The target is a bacterial 4Fe-4S ferredoxin.

Target sequence: MAKPILKAHKIRSDWCKGCGICVEFCPKKVLELDEFERAVAARLPDCICCRLCELRCPDLAIEVECK

Starting binder: SPAEEFANKYRKFIKKINKKLEEDPKIQEAMMNFKDEIKEIKREVEEESKKEGLSDKEIKDKVMEEADEKGLLEKLQKAVS

Here is the predicted structure of the unmutated complex.
């Protein structure tokens, strides 16, 4: 079964307020908060391109591109 | 601020549909359409920023204000109801 390929995962740290929603609900635990309380993609190879982190971010800080 | 009001409304909406977001193709389609409209707004505001020298906060505020002005959250809510 072919799965989508991640082309880009962008987080605008200057928009991120550290709410942790994307971290809590990522099904593959790709995301973490760093020491500055900013979301980072710590395990991108595990990303399944669901795009839910992009949709859940209330500060619109995340963009995901898949093919 | 208008940007904070939009973010609060969106956060409440996401909490409400959180379980369905992963399972319901109708909701997924509506959310993808919403995302595409947000991306277009980001592009427009960023072009304006090149002409006017907007700060990151001003860009974010304008994106959220435009999304609210266009009624994107209300449109999304109707699409998933």
């Amino acid at each position: 079964m072919a799965k989508p390929i991640l082309k880009a995962h962008k987080i605008r740290s200057d928009w991120c307020k550290g709410c942790g929603i994307c971290v809590e609900f990522c099904p593959k635990k790709v995301l973490e908060l760093d020491e500055f309380e900013r979301a980072v993609a710590a395990r991108l190879p595990d990303c399944i391109c669901c795009r839910l982190c992009e949709l859940r971010c209330p500060d619109l800080a995340i963009e995901v591109e898949c093919k | 601020s208008p940007a904070e009001e939009f973010a609060n409304k969106y956060r409440k909406f996401i909490k409400k549909i959180n379980k369905k977001l992963e399972e319901d193709p109708k909701i997924q389609e509506a959310m993808m359409n919403f995302k595409d409209e947000i991306k277009e707004i980001k592009r427009e505001v960023e072009e304006e920023s090149k002409k006017e020298g907007l700060s990151d906060k001003e860009i974010k505020d304008k994106v959220m204000e435009e999304a609210d002005e266009k009624g994107l959250l209300e449109k999304l809510q109707k699409a998933v109801s």

Every structure and outcome here is computed, so each verdict rests on a prediction and not on a measurement.

The first mutant is L21→M/K35→E. In the starting binder, our baseline, L21 on helix 1 rests against target L52 and R56, and K35 on helix 2 against target E54 and L55. The predicted binding call is unchanged. M21 only grazes its partners, and E35 sits beside the like-charged target E54. A new salt bridge from binder K39 to that glutamate may compensate.

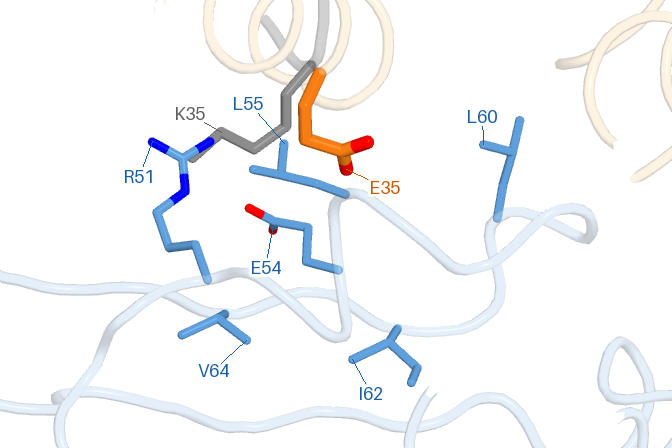
K35→E near target E54 and L55, with the old side chain gray, the new one orange and target residues blue. In every panel, a dashed line is a polar contact in that particular model; a bond that most other predictions lack is treated as absent in the text.

Next is Y10→R/I38→F. Binder Y10 lies against target L55, C57 and P58, hydrogen bonding to the L55 backbone, while I38 touches target L60. Predicted binding probably stays as it was. R10 bonds to the backbone of target C57 instead, and F38 also reaches target W15, apparently an even trade.

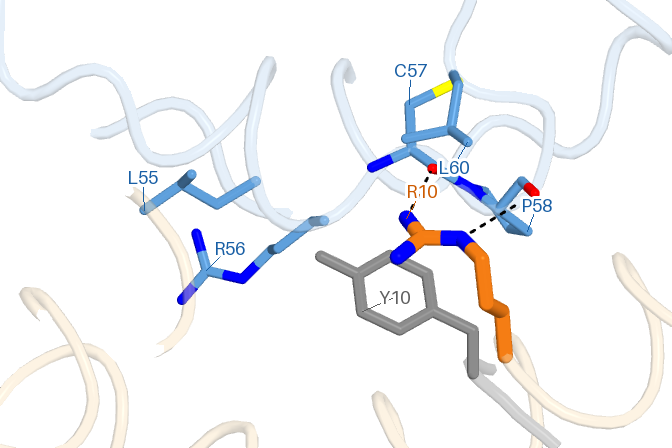
Y10→R beside target L55, C57, P58 and L60.

R11→K/M32→V changes the binder residues touching target P58 and R51, respectively. The modelled mutant engages the target about as strongly as the baseline. K11 keeps its contact while V32 loses touch, suggesting that the methionine contributes little.

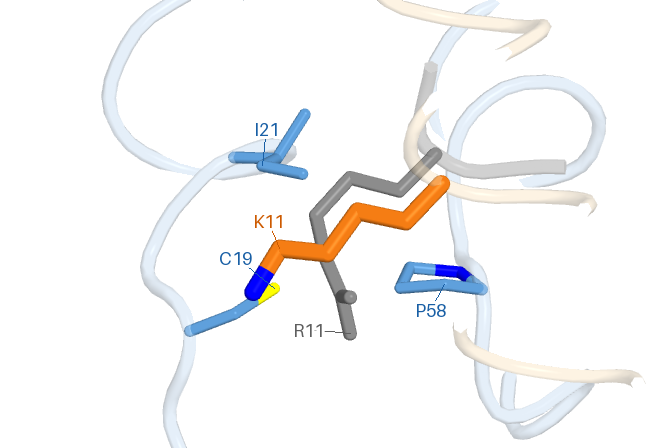
R11→K near target C19, I21 and P58.

E22→M/V63→M replaces a helix 1 glutamate that touches target L52 and pairs with target R56, plus a helix 3 valine against target W15. These edits hurt predicted binding. Both methionines keep the nonpolar contacts, but a neutral side chain cannot form the salt bridge, which is a likely cost.

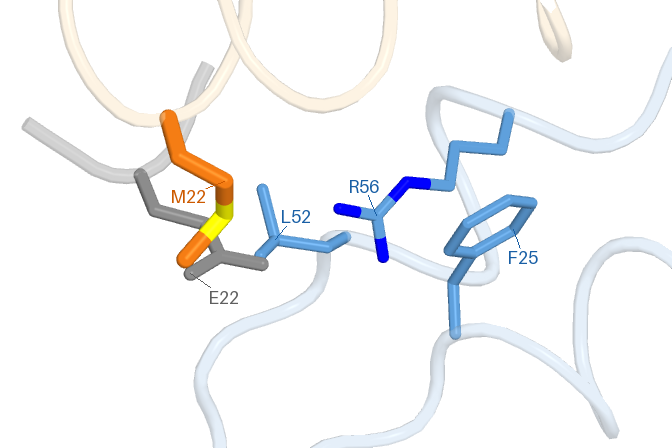
E22→M among target F25, L52 and R56.

E22→Q/I38→W/D56→N alters the binder's partners for target R56 and L60, along with D56, which pairs with target R12 beside target D14. Checked in silico, it looks like a downgrade. W38 adds contact with target W15 and N56 hydrogen bonds to target D14, but Q22 only brushes target R56. Losing the salt bridges to the target's arginines probably outweighs the gains.

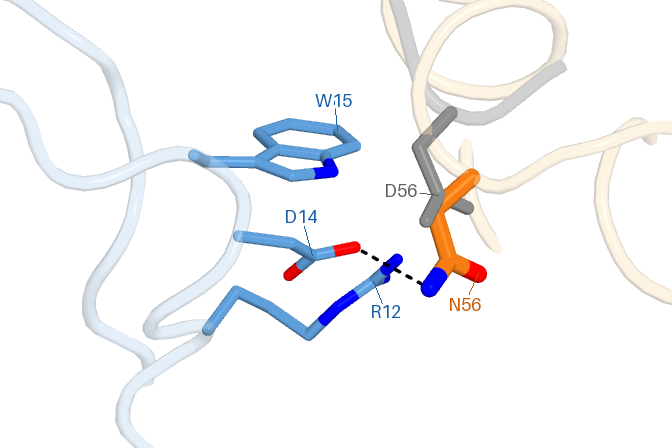
D56→N next to target R12, D14 and W15.

In E40→P/K42→M/D56→P, binder D56 changes again, with E40, which has no stable target contact, and K42, which touches target W15, bonds to the target L60 backbone and pairs with target E63. The computed call is no change, so the starting design remains the baseline. M42 gives up those polar bonds, but binder R43 takes over the salt bridge and the P56 backbone bonds to target W15, perhaps balancing the losses.

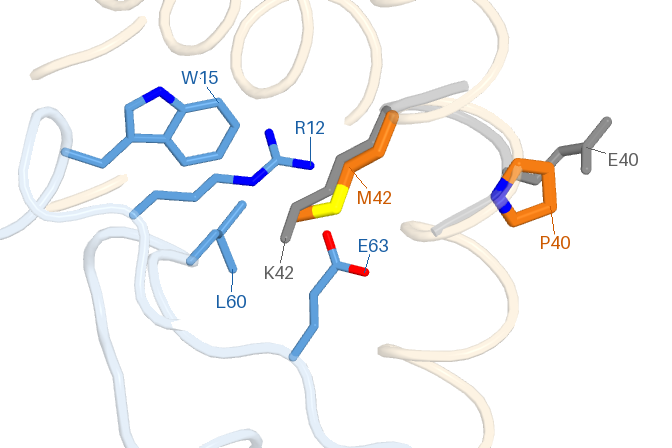
K42→M and E40→P, with target R12, W15, L60 and E63.

I59→V/M64→P edits helix 3, where I59 leans on target W15 and M64 on target D59 and L60. Binding is expected to deteriorate. The shorter V59 hardly reaches the tryptophan, and P64 has no lasting contact. Proline, lacking a backbone NH, may also disturb the helix.

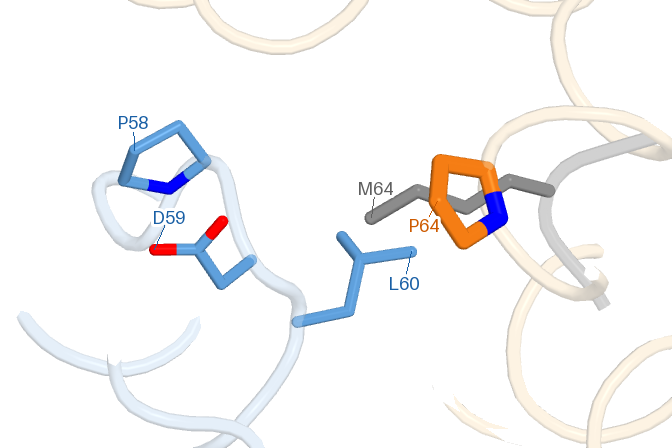
M64→P near target P58, D59 and L60.

A7→H/Y10→L/R11→Y reworks the helix 1 residues around target P58, including the tyrosine bonded to the target L55 backbone. This mutant is predicted to engage the target more strongly, and it becomes the baseline. H7 hydrogen bonds to target D59, L10 stays against target P58, and Y11 covers target I21 and P58. Nonpolar cover with a polar bond at its edge plausibly suits this patch, though no single edit can take the credit.

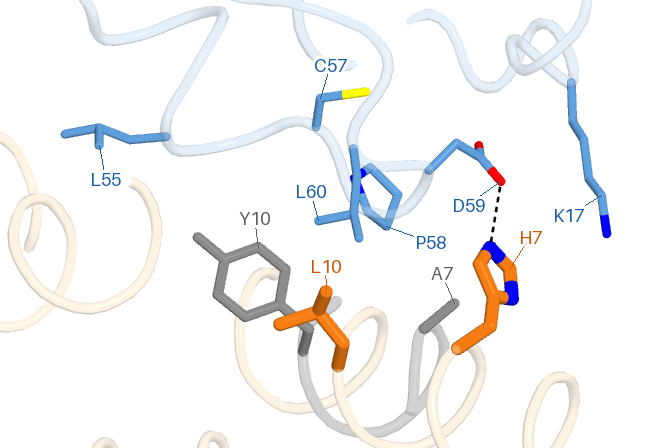
Y10→L and A7→H beside target L55, P58, D59 and L60.

Next comes I14→M/L21→A/K42→N. Binder I14 touches target R56 and P58, L21 touches target L52, L55 and R56, and K42 reaches target W15, L60 and E63. The combination hurts computed binding. M14 keeps its partners, but A21 retains only a faint touch and N42 none that lasts, so the shortened side chains are the likelier culprits.

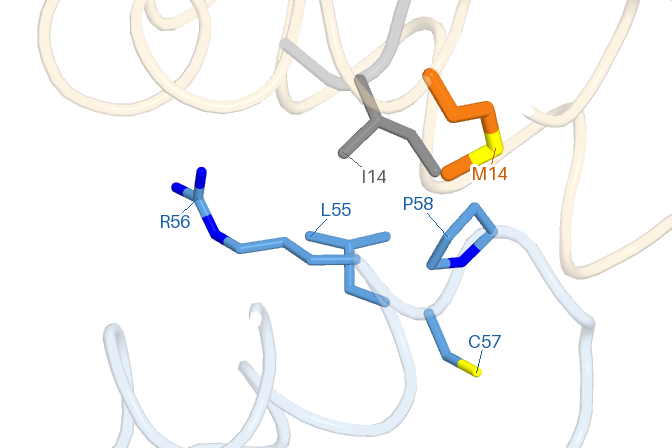
I14→M alongside target L55, R56, C57 and P58.

In N18→W/K60→R, the original N18 touches target F25 and hydrogen bonds to target R56, while K60 bonds to the target W15 backbone and pairs with target D59. In silico, this looks like a step down. W18 reaches target I21 but loses the side-chain hydrogen bond, and R60 merely rests on target W15. Extra bulk seems a poor substitute for those polar bonds.

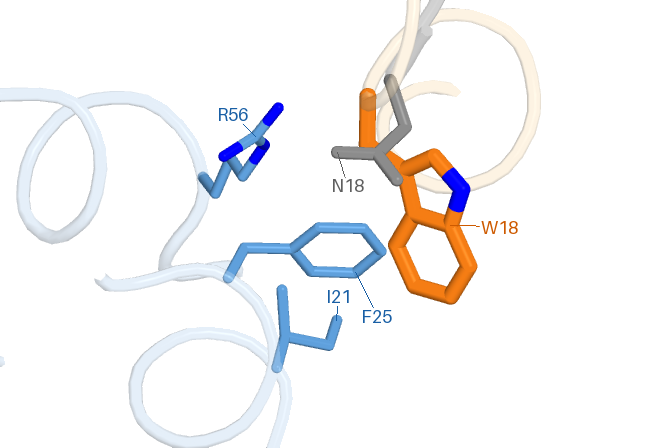
N18→W among target I21, F25 and R56.

E40→P/D56→P revisits the prolines with binder K42 intact. E40 has no stable partner, and D56 pairs with target R12 but sits near the like-charged target D14. The predicted call is improved, making this the baseline. P56 keeps contact with target D14 and the backbone bond to target W15, while binder R43 gains a salt bridge to target E63. Relief of charge repulsion may help, and proline is generally easier to accommodate near the start of a helix, as at position 56.

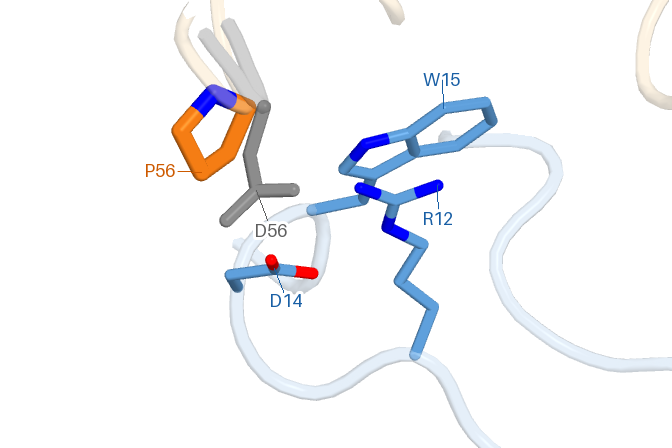
D56→P beside target R12, D14 and W15.

H7→Y/N18→W/E22→W puts large rings where binder H7 bonds to target D59 and where N18 and E22 hold target R56. Binding is expected to deteriorate sharply. The rings all find target surface to lie on, but the side-chain hydrogen bonds and the salt bridge disappear, probably leaving those charged target residues poorly satisfied.

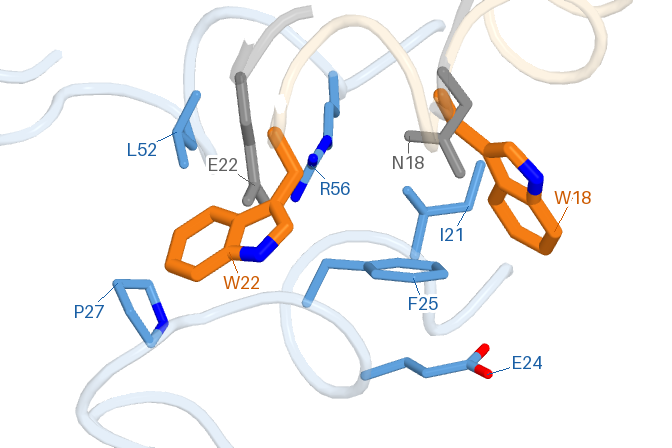
E22→W and N18→W near target I21, F25, L52 and R56.

M31→V/R43→E edits helix 2, where M31 touches target L55 and R43 pairs with target E63. The modelled mutant engages the target less strongly than the baseline. V31 still reaches the leucine, but E43 loses the salt bridge, and binder L21 and E22 slip off target L52. Either the charge reversal or the looser fit could be responsible.

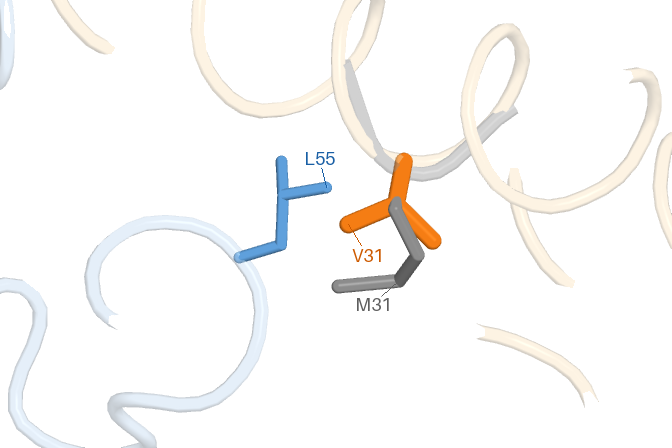
M31→V next to target L55.

L21→V/Q28→Y shortens the binder leucine against target L52, L55 and R56, and enlarges a glutamine that just skims target L55. The pair neither helps nor hurts predicted binding and is not kept. V21 lets go of target L55, but Y28 covers both target leucines and bonds to the target C50 backbone, possibly making up the difference.

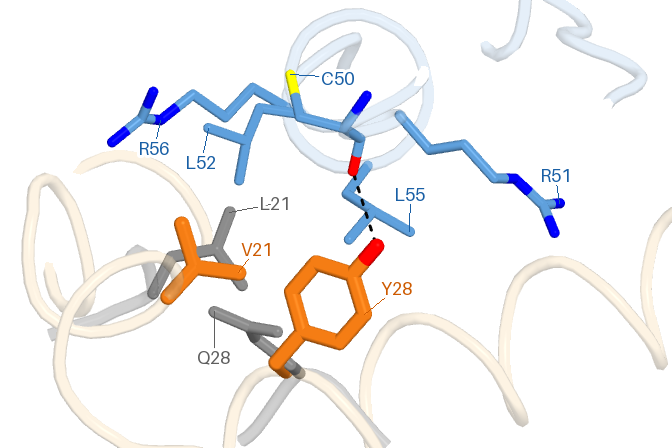
L21→V and Q28→Y with target C50, L52, L55 and R56.

I14→A/E22→M changes the isoleucine lying on target R56 and P58 and the glutamate paired with that same arginine. Checked in silico, it looks like a large downgrade. A14 offers only a backbone hydrogen bond, and M22 touches only target L52. Taking both nonpolar cover and a countercharge from target R56 likely explains the size of the drop.

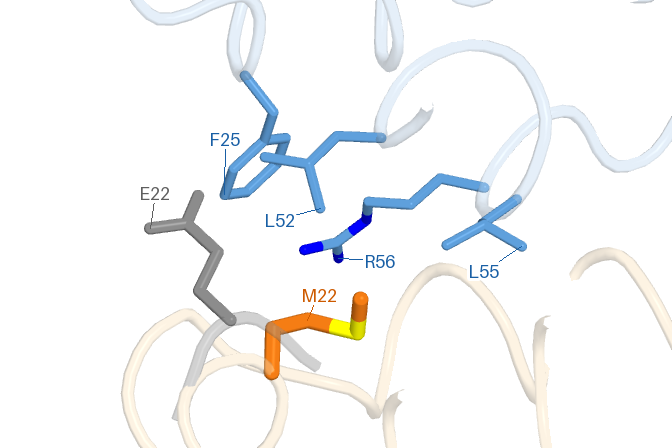
E22→M near target F25, L52, L55 and R56.

In N18→T/I59→T, threonines replace the asparagine that meets target F25 and R56 and the isoleucine on target W15. The computed binding call is improved, and this becomes the baseline. T18 preserves the side-chain hydrogen bond to target R56 that tryptophan lost, and T59 still touches target W15. The contacts change too little to explain the gain.

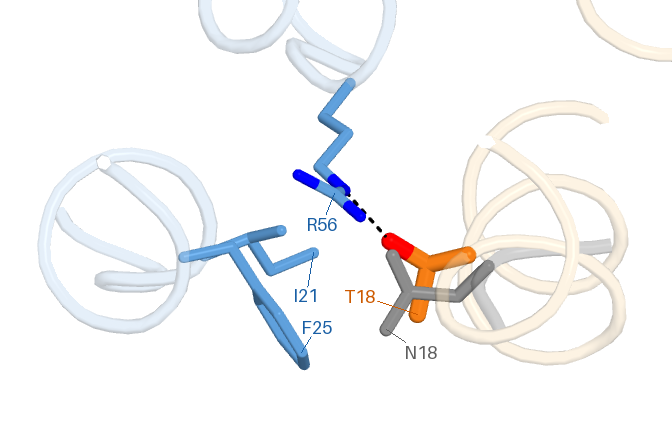
N18→T beside target I21, F25 and R56.

L21→M/E46→A changes the leucine on target L52, L55 and R56 and a helix 2 glutamate paired with target R12. Predicted binding probably weakens. M21 keeps the same neighbours, whereas A46 loses touch, which points to the missing salt bridge.

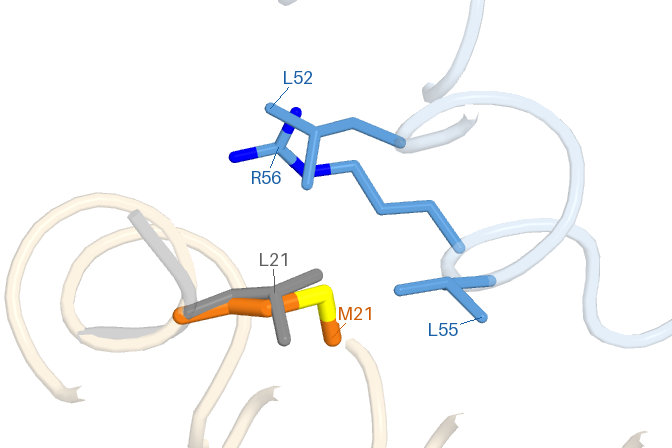
L21→M among target L52, L55 and R56.

D61→A/Q77→E alters binder residues on helices 3 and 4 that have no stable target contact. The mutant is predicted to engage the target about as strongly as the baseline, which stays in place. Neither new residue finds a partner, consistent with both lying outside the interface.

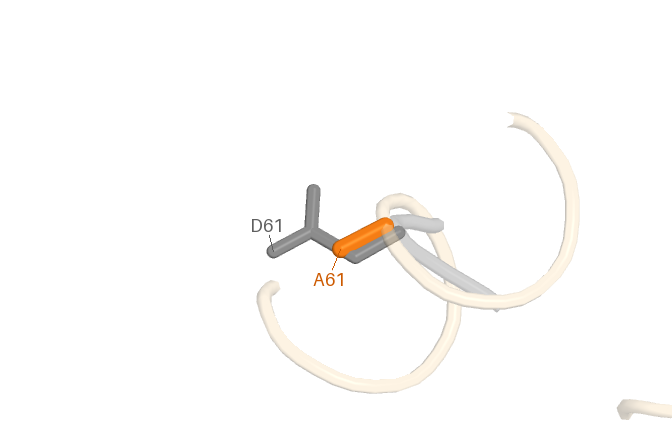
D61→A, with no target residue close enough to draw.

The best design carries A7→H/Y10→L/R11→Y/N18→T/E40→P/D56→P/I59→T, and its predicted binding is far better than that of the starting design.

Final binder: SPAEEFHNKLYKFIKKITKKLEEDPKIQEAMMNFKDEIKPIKREVEEESKKEGLSPKETKDKVMEEADEKGLLEKLQKAVS

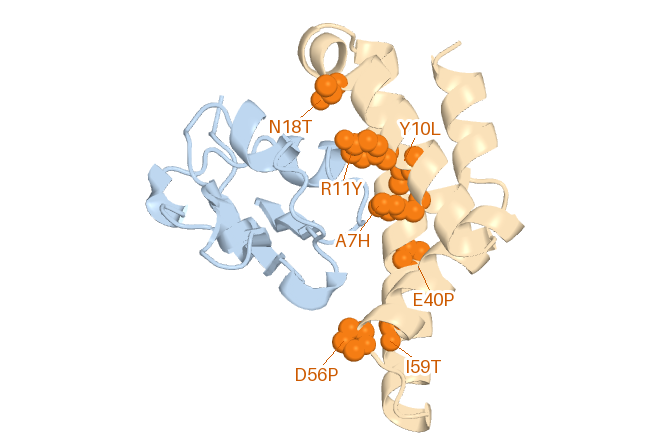
The final complex, with the target pale blue, the binder pale orange and side chains that differ from the start as orange spheres.

The predictions favor a binder that surrounds target R56, with a glutamate at position 22, a compact hydrogen-bonding residue at 18, and aliphatic side chains at 14 and 21. Nearby, binder H7, L10 and Y11 together suit the target's I21, P58 and D59. Binder M31, I38, V63 and M64 supply nonpolar cover for target L55, L60 and W15. Charges are best kept complementary, with binder K42 and R43 facing target E63, E46 facing target R12, and K60 facing target D59. Prolines at 40 and 56 are favored as a pair in a design that retains K42, as are threonines at 18 and 59.

Because the edits come in groups, the warnings are inferences. The clearest is to avoid replacing binder E22, since every mutant that does so fares worse. The predictions also lean against tryptophan at 18, proline at 64, alanine at 14, 21 or 46, and trading a well-placed polar bond for bulk.